A nanobody against a plant cupin protein

The target was a cupin type-2 domain-containing protein from green plants, possibly a single domain of a longer chain. Its site was a patch of strands and loops rich in aromatic residues and prolines.

Target sequence: MRERLQAEGYRVTRYAFPPGTEFPEHTHGVHKKDSILSGRFLFRMDGTDVILEAGDCIEVPAGKPHYARVVGDDAVDFIDASRI

Starting nanobody: EVQLVESGGGLVQAGGSLGLSCSASGLPYGYVALGWYRQAPGKQREFVARIFNNGIIDYADTVKGRFTISRDNAKNTVYLQMNSLKPEDTAVYYCSSLDYDLTEYWGQGTLVTVSS

Predicted complex (target, then binder):
């Protein structure tokens, strides 16, 4: 997956964010694929809340409003792939 | 346009203290994290300290207990108080920010020289 994403023009970066880190609702001009390695990451998109955990991933289209927050007591460790 | 401007660098003797500041402007959504990195000549840039938008702070092991990061959100300014300085702390110190879309921005750097 990581090799295929890079071949498709994605910039792949690993992040770790502490509990309670919040991403207020926003849009971005690039397509993103986020893959969770550990911790619990709440995403809200299209009026629906989902909690992502290890092994889960989510695609966020360019221009799509979304919100995210680290929930639980552990940091979220994840990989962000952003299409340039 | 995002701009990060560092100040406060200079020459200081070992055991001394120095305060750095960084003013951030042009962040369209604010920030996820503000922080400091440093790069000694011929070395890779290394993490020093950062503060997240929820107030949680992270330090590199090499500076814990000696450096203190703080912020003034009304001014979008982050500070680094450096105490008990050692010659190995000599480096260009860079302010950094991580935006909500996970874009990293960097300042031009401010030189800190610690003489023995």
């Amino acid at each position: 997956m990581r090799e295929r994403l890079q071949a498709e023009g994605y910039r792949v970066t690993r992040y770790a964010f502490p509990p309670g880190t919040e991403f207020p609702e926003h849009t971005h001009g690039v397509h993103k694929k986020d893959s969770i390695l550990s911790g619990r990451f709440l995403f809200r998109m299209d009026g629906t809340d989902v909690i992502l955990e290890a092994g889960d991933c989510i695609e966020v289209p360019a221009g799509k409003p979304h919100y995210a927050r680290v929930v639980g007591d552990d940091a979220v460790d994840f990989i962000d792939a952003s299409r340039i | 346009e995002v701009q990060l401007v560092e100040s406060g660098g200079g020459l200081v003797q070992a055991g001394g203290s120095l305060g750095l500041s960084c003013s951030a402007s042009g962040l369209p959504y604010g920030y996820v994290a503000l922080g400091w990195y440093r790069q000694a000549p011929g070395k890779q840039r290394e993490f020093v300290a950062r503060i997240f938008n929820n107030g949680i702070i992270d330090y590199a092991d090499t500076v814990k207990g000696r450096f203190t990061i703080s912020r003034d959100n009304a001014k979008n300014t982050v500070y680094l108080q450096m105490n008990s300085l050692k010659p190995e702390d000599t480096a260009v110190y860079y302010c950094s920010s991580l935006d909500y879309d996970l874009t990293e921005y960097w300042g031009q750097g401010t030189l800190v020289t610690v003489s023995s």

On the target, the strands presented Tyr15, Phe17, Phe23 and Phe78 alongside the charged Glu22, Lys32 and Asp80, while the loops carried Pro18, Pro19, Pro24, His26 and His28. Numbering is sequential along each chain and follows no antibody scheme. Every mutation was in the nanobody, whose binding loops are called CDR1, CDR2 and CDR3. All structures and outcomes were computed, and none was confirmed by experiment.

Round 1 changed Tyr29 to Arg, Tyr100 to Arg and Leu102 to Thr. Tyr29 had touched target His26, Tyr100 target Phe23 and Pro24, and Leu102 the strands' aromatic cluster and Asp80. Predicted binding was about unchanged, and the starting design stayed. Arg29 made no steady contact, but Arg100 hydrogen-bonded to the target backbone at Glu25 and His26, and Thr102 to target Lys32 and Asp80. New polar bonds may have offset lost packing.

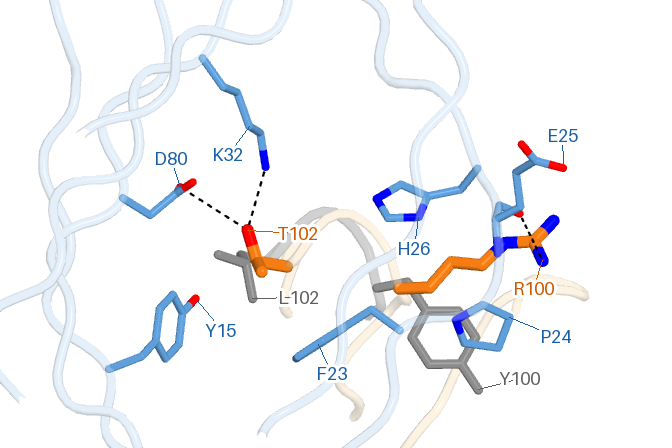
Leu102 to Thr and Tyr100 to Arg, old side chains gray and new ones orange, with target residues including His26, Lys32 and Asp80 in blue. Dashes in these pictures mark polar contacts in a single prediction; the discussion ignores those that don't recur across predictions.

Round 2 took Ile56 to Pro and Leu98 to Phe. Ile56 had rested on target Pro18, and Leu98 on target Tyr15 and Phe17. The variant ranked lower and could not be placed reliably on the target. Proline may have distorted CDR2, or phenylalanine crowded the target's rings.

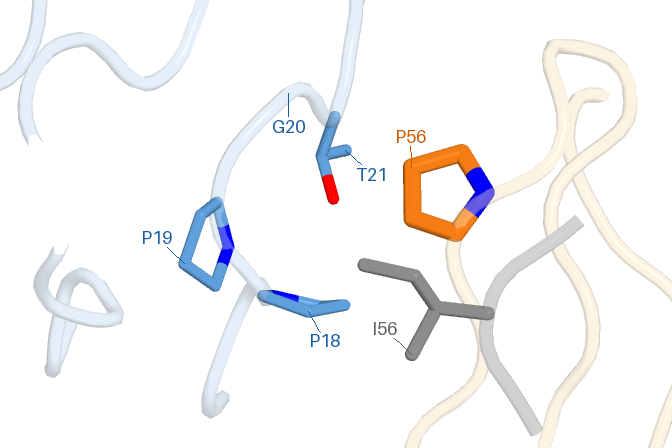
Ile56 to Pro, near target Pro18 and Pro19.

In round 3, Val32 to Ala shortened a side chain lying against target Phe17 and Phe23, and Asn54 to Asp altered a hydrogen-bond partner of the target's Pro19 backbone. The pair was predicted to impair binding, and the pose was uncertain. Alanine offers less nonpolar surface, and aspartate's side chain cannot donate a hydrogen bond to a backbone carbonyl, so either could have contributed.

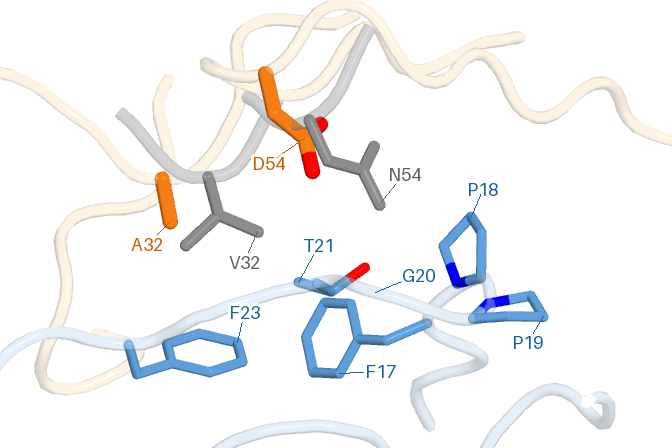
Val32 to Ala and Asn54 to Asp, with target Phe17, Pro19 and Phe23.

Round 4 combined Asn54 to Asp with Tyr100 to Pro, at the contacts with target Pro19, Phe23 and Pro24. This design was predicted to bind worse. No dependable pose emerged, though proline could have strained CDR3 on top of any cost at position 54.

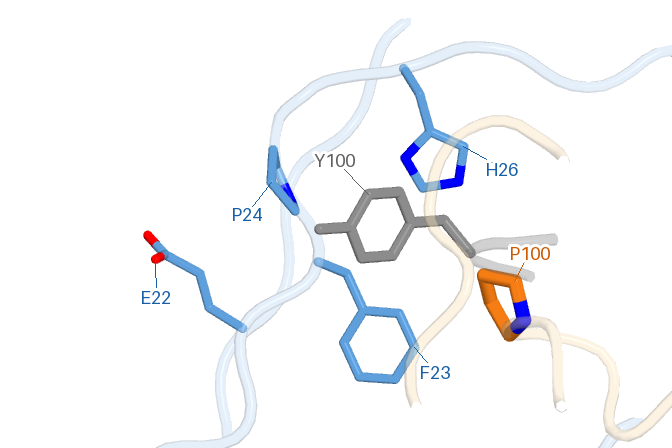
Tyr100 to Pro, laid onto the earlier pose beside target Phe23 and Pro24.

Round 5 changed Asn53 to Arg, at a hydrogen bond to the target's Glu22 backbone, and Tyr100 to Leu, over target Phe23 and Pro24. The variant ranked about level and was not kept. Arg53 traded the bond for contact with target Pro24, while Leu100 retained both partners and added target His26. Position 100 apparently did not require an aromatic ring.

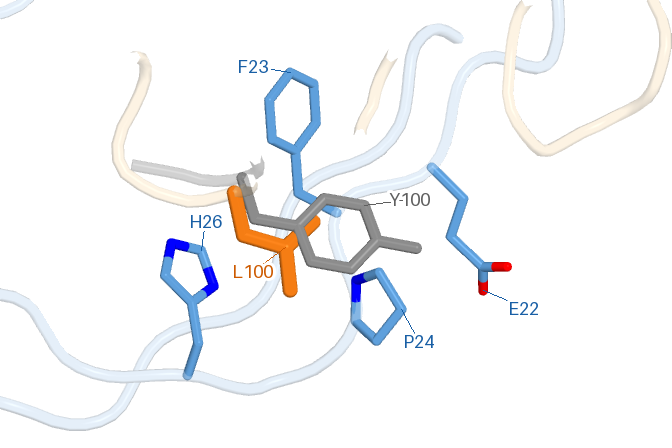
Tyr100 to Leu, with target Phe23, Pro24 and His26.

Round 6 paired Asn54 to Ser, at target Pro19, with Leu98 to Phe, on target Tyr15 and Phe17. It ranked lower, with no trustworthy pose. Both designs carrying Phe98 had fallen behind, hinting at limited room, although neither isolated that mutation.

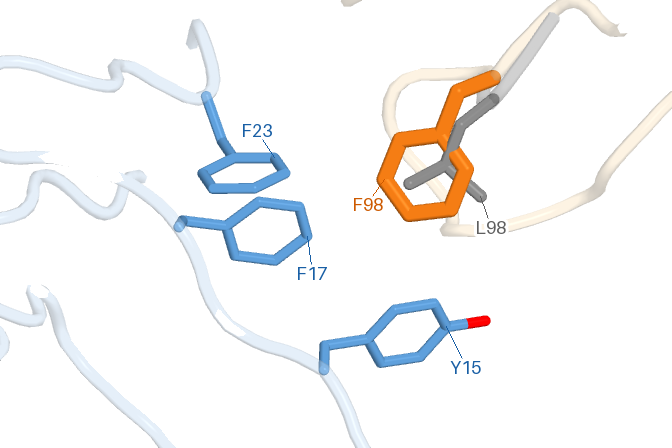
Leu98 to Phe, beside target Tyr15 and Phe17.

Round 7 brought Leu34 to Met and Ile56 to Tyr. Leu34 had made no steady contact, while Ile56 had touched target Pro18. The variant was predicted to bind better and became the best design so far, carrying both mutations forward. Tyr56 spanned target Pro18 and Pro19, whereas Met34 gained no contact. Aromatic faces stack well on proline rings, making tyrosine the likelier, though unproven, contributor.

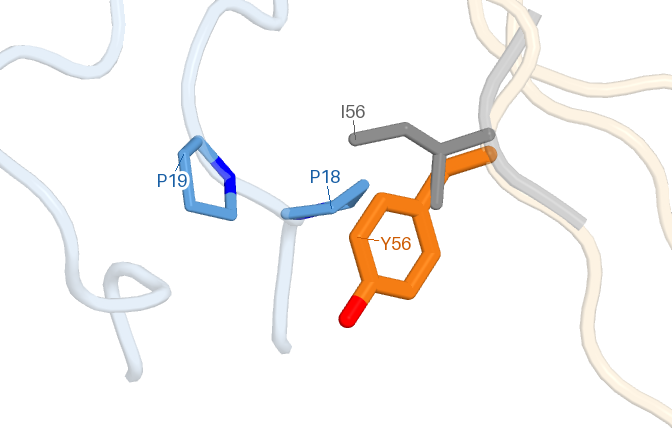
Ile56 to Tyr, with target Pro18 and Pro19.

Round 8 changed Val32 to Ser, against target Phe17 and Phe23, and Asp58 to Glu, which replaced a residue with no steady partner. It ranked far lower. The pose was unresolved, but a small hydroxyl may have been a poor match for two phenyl rings.

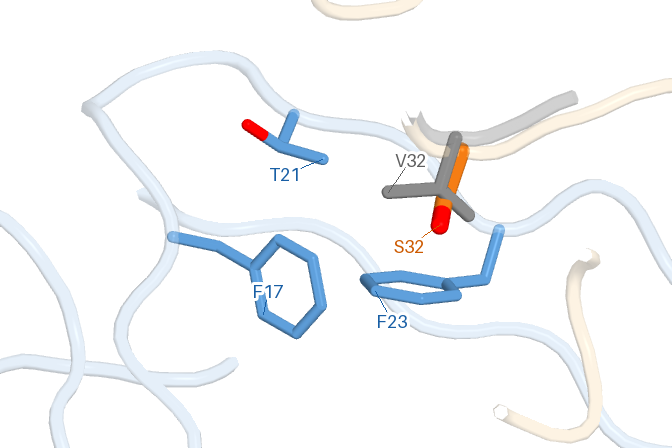
Val32 to Ser, near target Phe17 and Phe23.

In round 9 came Tyr56 to Phe, on the target's proline pair, and Tyr100 to His, where tyrosine now covered target Phe23, Pro24 and His26. Together they were predicted to impair binding. Phe56 kept both prolines, but His100 held only target His26, suggesting that lost nonpolar packing at position 100 was the cost.

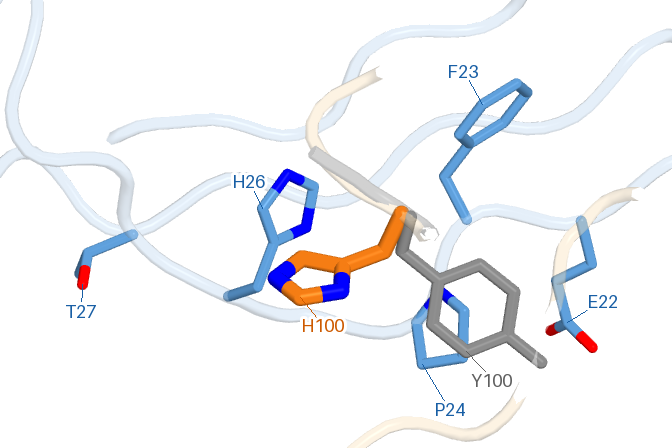
Tyr100 to His, with target Phe23, Pro24 and His26.

Round 10 took Tyr29 to His, Asp101 to Leu and Leu102 to Phe. Tyr29 had met target His26 and Thr27, the Asp101 backbone target Lys32, and Leu102 target Tyr15, Phe17, Phe78 and Asp80. The design was predicted to bind far worse and had no reliable pose. Phenylalanine may have overfilled the aromatic cluster, though the other mutations could also have mattered.

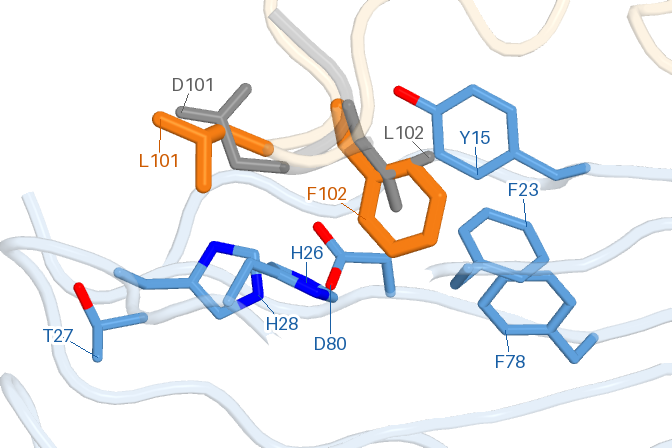
Leu102 to Phe and Asp101 to Leu, near target Tyr15, His28 and Phe78.

Round 11 introduced Val32 to Trp, at target Phe17 and Phe23, and Tyr56 to Arg, at target Pro18 and Pro19. The variant ranked far lower. With its placement uncertain, tryptophan's bulk and the loss of ring stacking remained only plausible causes.

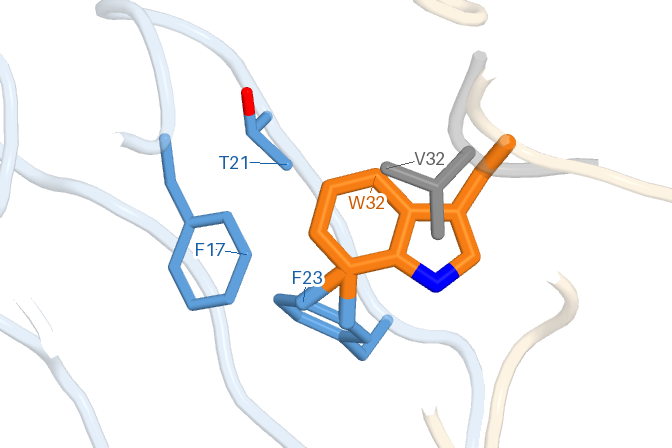
Val32 to Trp, beside target Phe17 and Phe23.

Round 12 changed Tyr29 to Asn, by target His26 and Thr27, and Val32 to Glu, by target Phe17 and Phe23. Binding was predicted to be worse, and no clear pose formed. Burying a charge against those rings would probably be costly.

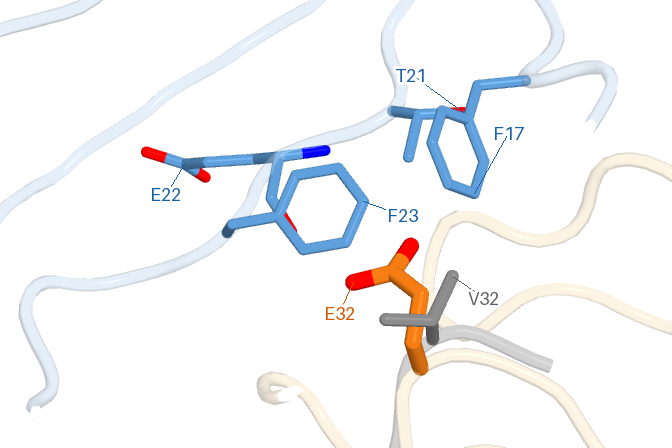
Val32 to Glu, with target Phe17, Glu22 and Phe23.

Round 13 combined Asn54 to Ser, Tyr56 to Arg and Tyr100 to Lys. The first two residues had covered target Pro18 through Gly20, and the third target Phe23, Pro24 and His26. The result ranked far lower, without a credible pose. Arg100 had been tolerated earlier, so positive charge there seemed an insufficient explanation.

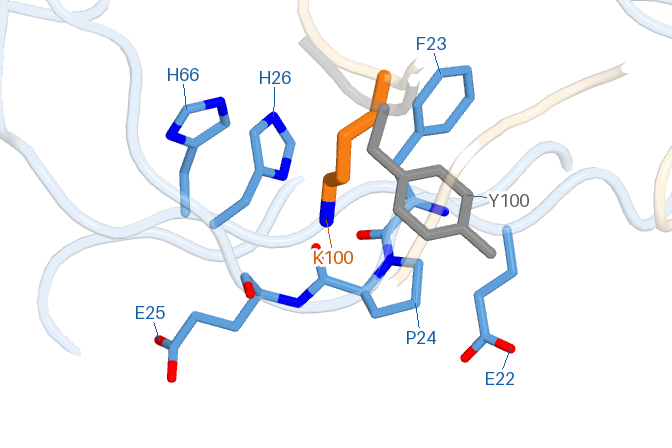
Tyr100 to Lys, laid onto the earlier pose near target Phe23, Pro24 and His26.

Round 14 joined Asn54 to Ser, at target Pro19 and Gly20, with Tyr100 to Asp and Leu102 to Asp, both at the target's aromatic surface. These were predicted to impair binding greatly. No pose was secure, but two carboxylates probably suited that surface poorly, and target Asp80 may have repelled Asp102.

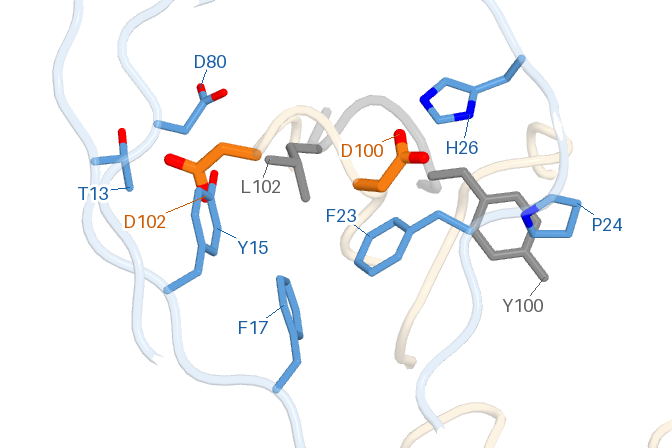
Leu102 to Asp and Tyr100 to Asp, laid onto the earlier pose with target Tyr15, Phe23 and Asp80.

Round 15 changed Phe52 to Leu, on target Phe17 and Pro18, and Asn54 to Ser, on target Pro19 and Gly20. It ranked far lower and could not be positioned with confidence. The smaller side chains may have loosened CDR2's hold on this turn.

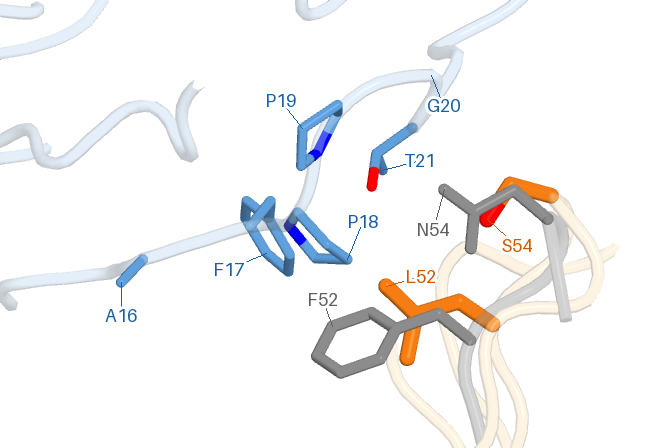
Phe52 to Leu and Asn54 to Ser, with target Phe17, Pro18 and Pro19.

Round 16 took Asn53 to His and Asp101 to Thr. Asn53 had hydrogen-bonded to the target's Glu22 backbone, and the Asp101 backbone to target Lys32. The pair was predicted to improve binding, and both were kept. Thr101 rested on target His26 and His53 had no steady partner, while binder Tyr29 lost target His26 and binder Phe52 lost target Phe17. These contacts did not readily explain the gain.

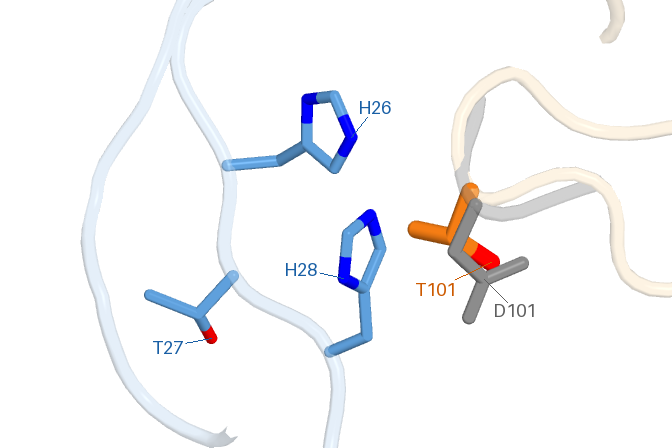
Asp101 to Thr, near target His26, Thr27 and His28.

Round 17 changed Pro28 to Thr, Tyr29 to Phe and Ala33 to His, all CDR1 positions then lacking steady contacts. The variant ranked far higher and was adopted. Of the three, only His33 reached the target, at Phe17. Binder Tyr31 gained target Glu22 and Pro24, Phe52 regained target Phe17, and Val32 left both its partners. CDR1 seemed to have resettled, though no single mutation could be credited.

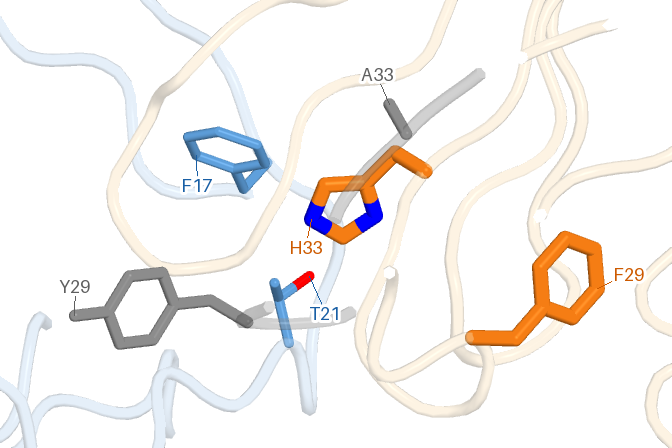
Ala33 to His and Tyr29 to Phe, with target Phe17 and Thr21.

This design, carrying the mutations of rounds 7, 16 and 17, was the best overall. It had a confidently modelled interface and was predicted to bind far better than the start.

Final nanobody: EVQLVESGGGLVQAGGSLGLSCSASGLTFGYVHMGWYRQAPGKQREFVARIFHNGYIDYADTVKGRFTISRDNAKNTVYLQMNSLKPEDTAVYYCSSLDYTLTEYWGQGTLVTVSS

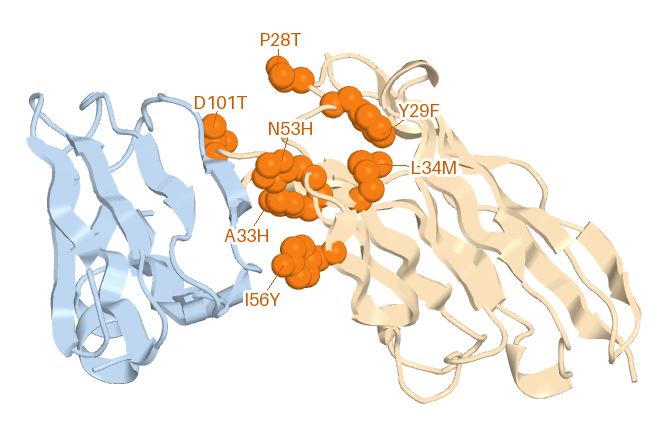
The whole final complex, with the target pale blue, the nanobody pale orange and its mutated side chains as orange spheres.

The predictions favored covering the target's rings with aromatic or aliphatic side chains. Binder Tyr31 lay on target Pro24, His33 and Phe52 on target Phe17, and Tyr56 across target Pro18 and Pro19. In CDR3, Leu98 and Leu102 met target Tyr15 and Phe17, Thr101 touched target His26, and position 100 suited a side chain that covered target Pro24, whether tyrosine, leucine or arginine. Binder His53 and Asn54 supplied hydrogen bonds to the target backbone at Glu22 and Pro19.

Because mutations always came in groups, the warnings were tentative. The predictions disfavored replacing binder Asn54, shrinking Phe52, enlarging Leu98 or Leu102, placing proline or arginine at 56, and putting acidic side chains against the aromatic surface. Designs with proline, histidine or lysine at 100 also ranked lower, as did all that replaced Val32 while it still touched the target.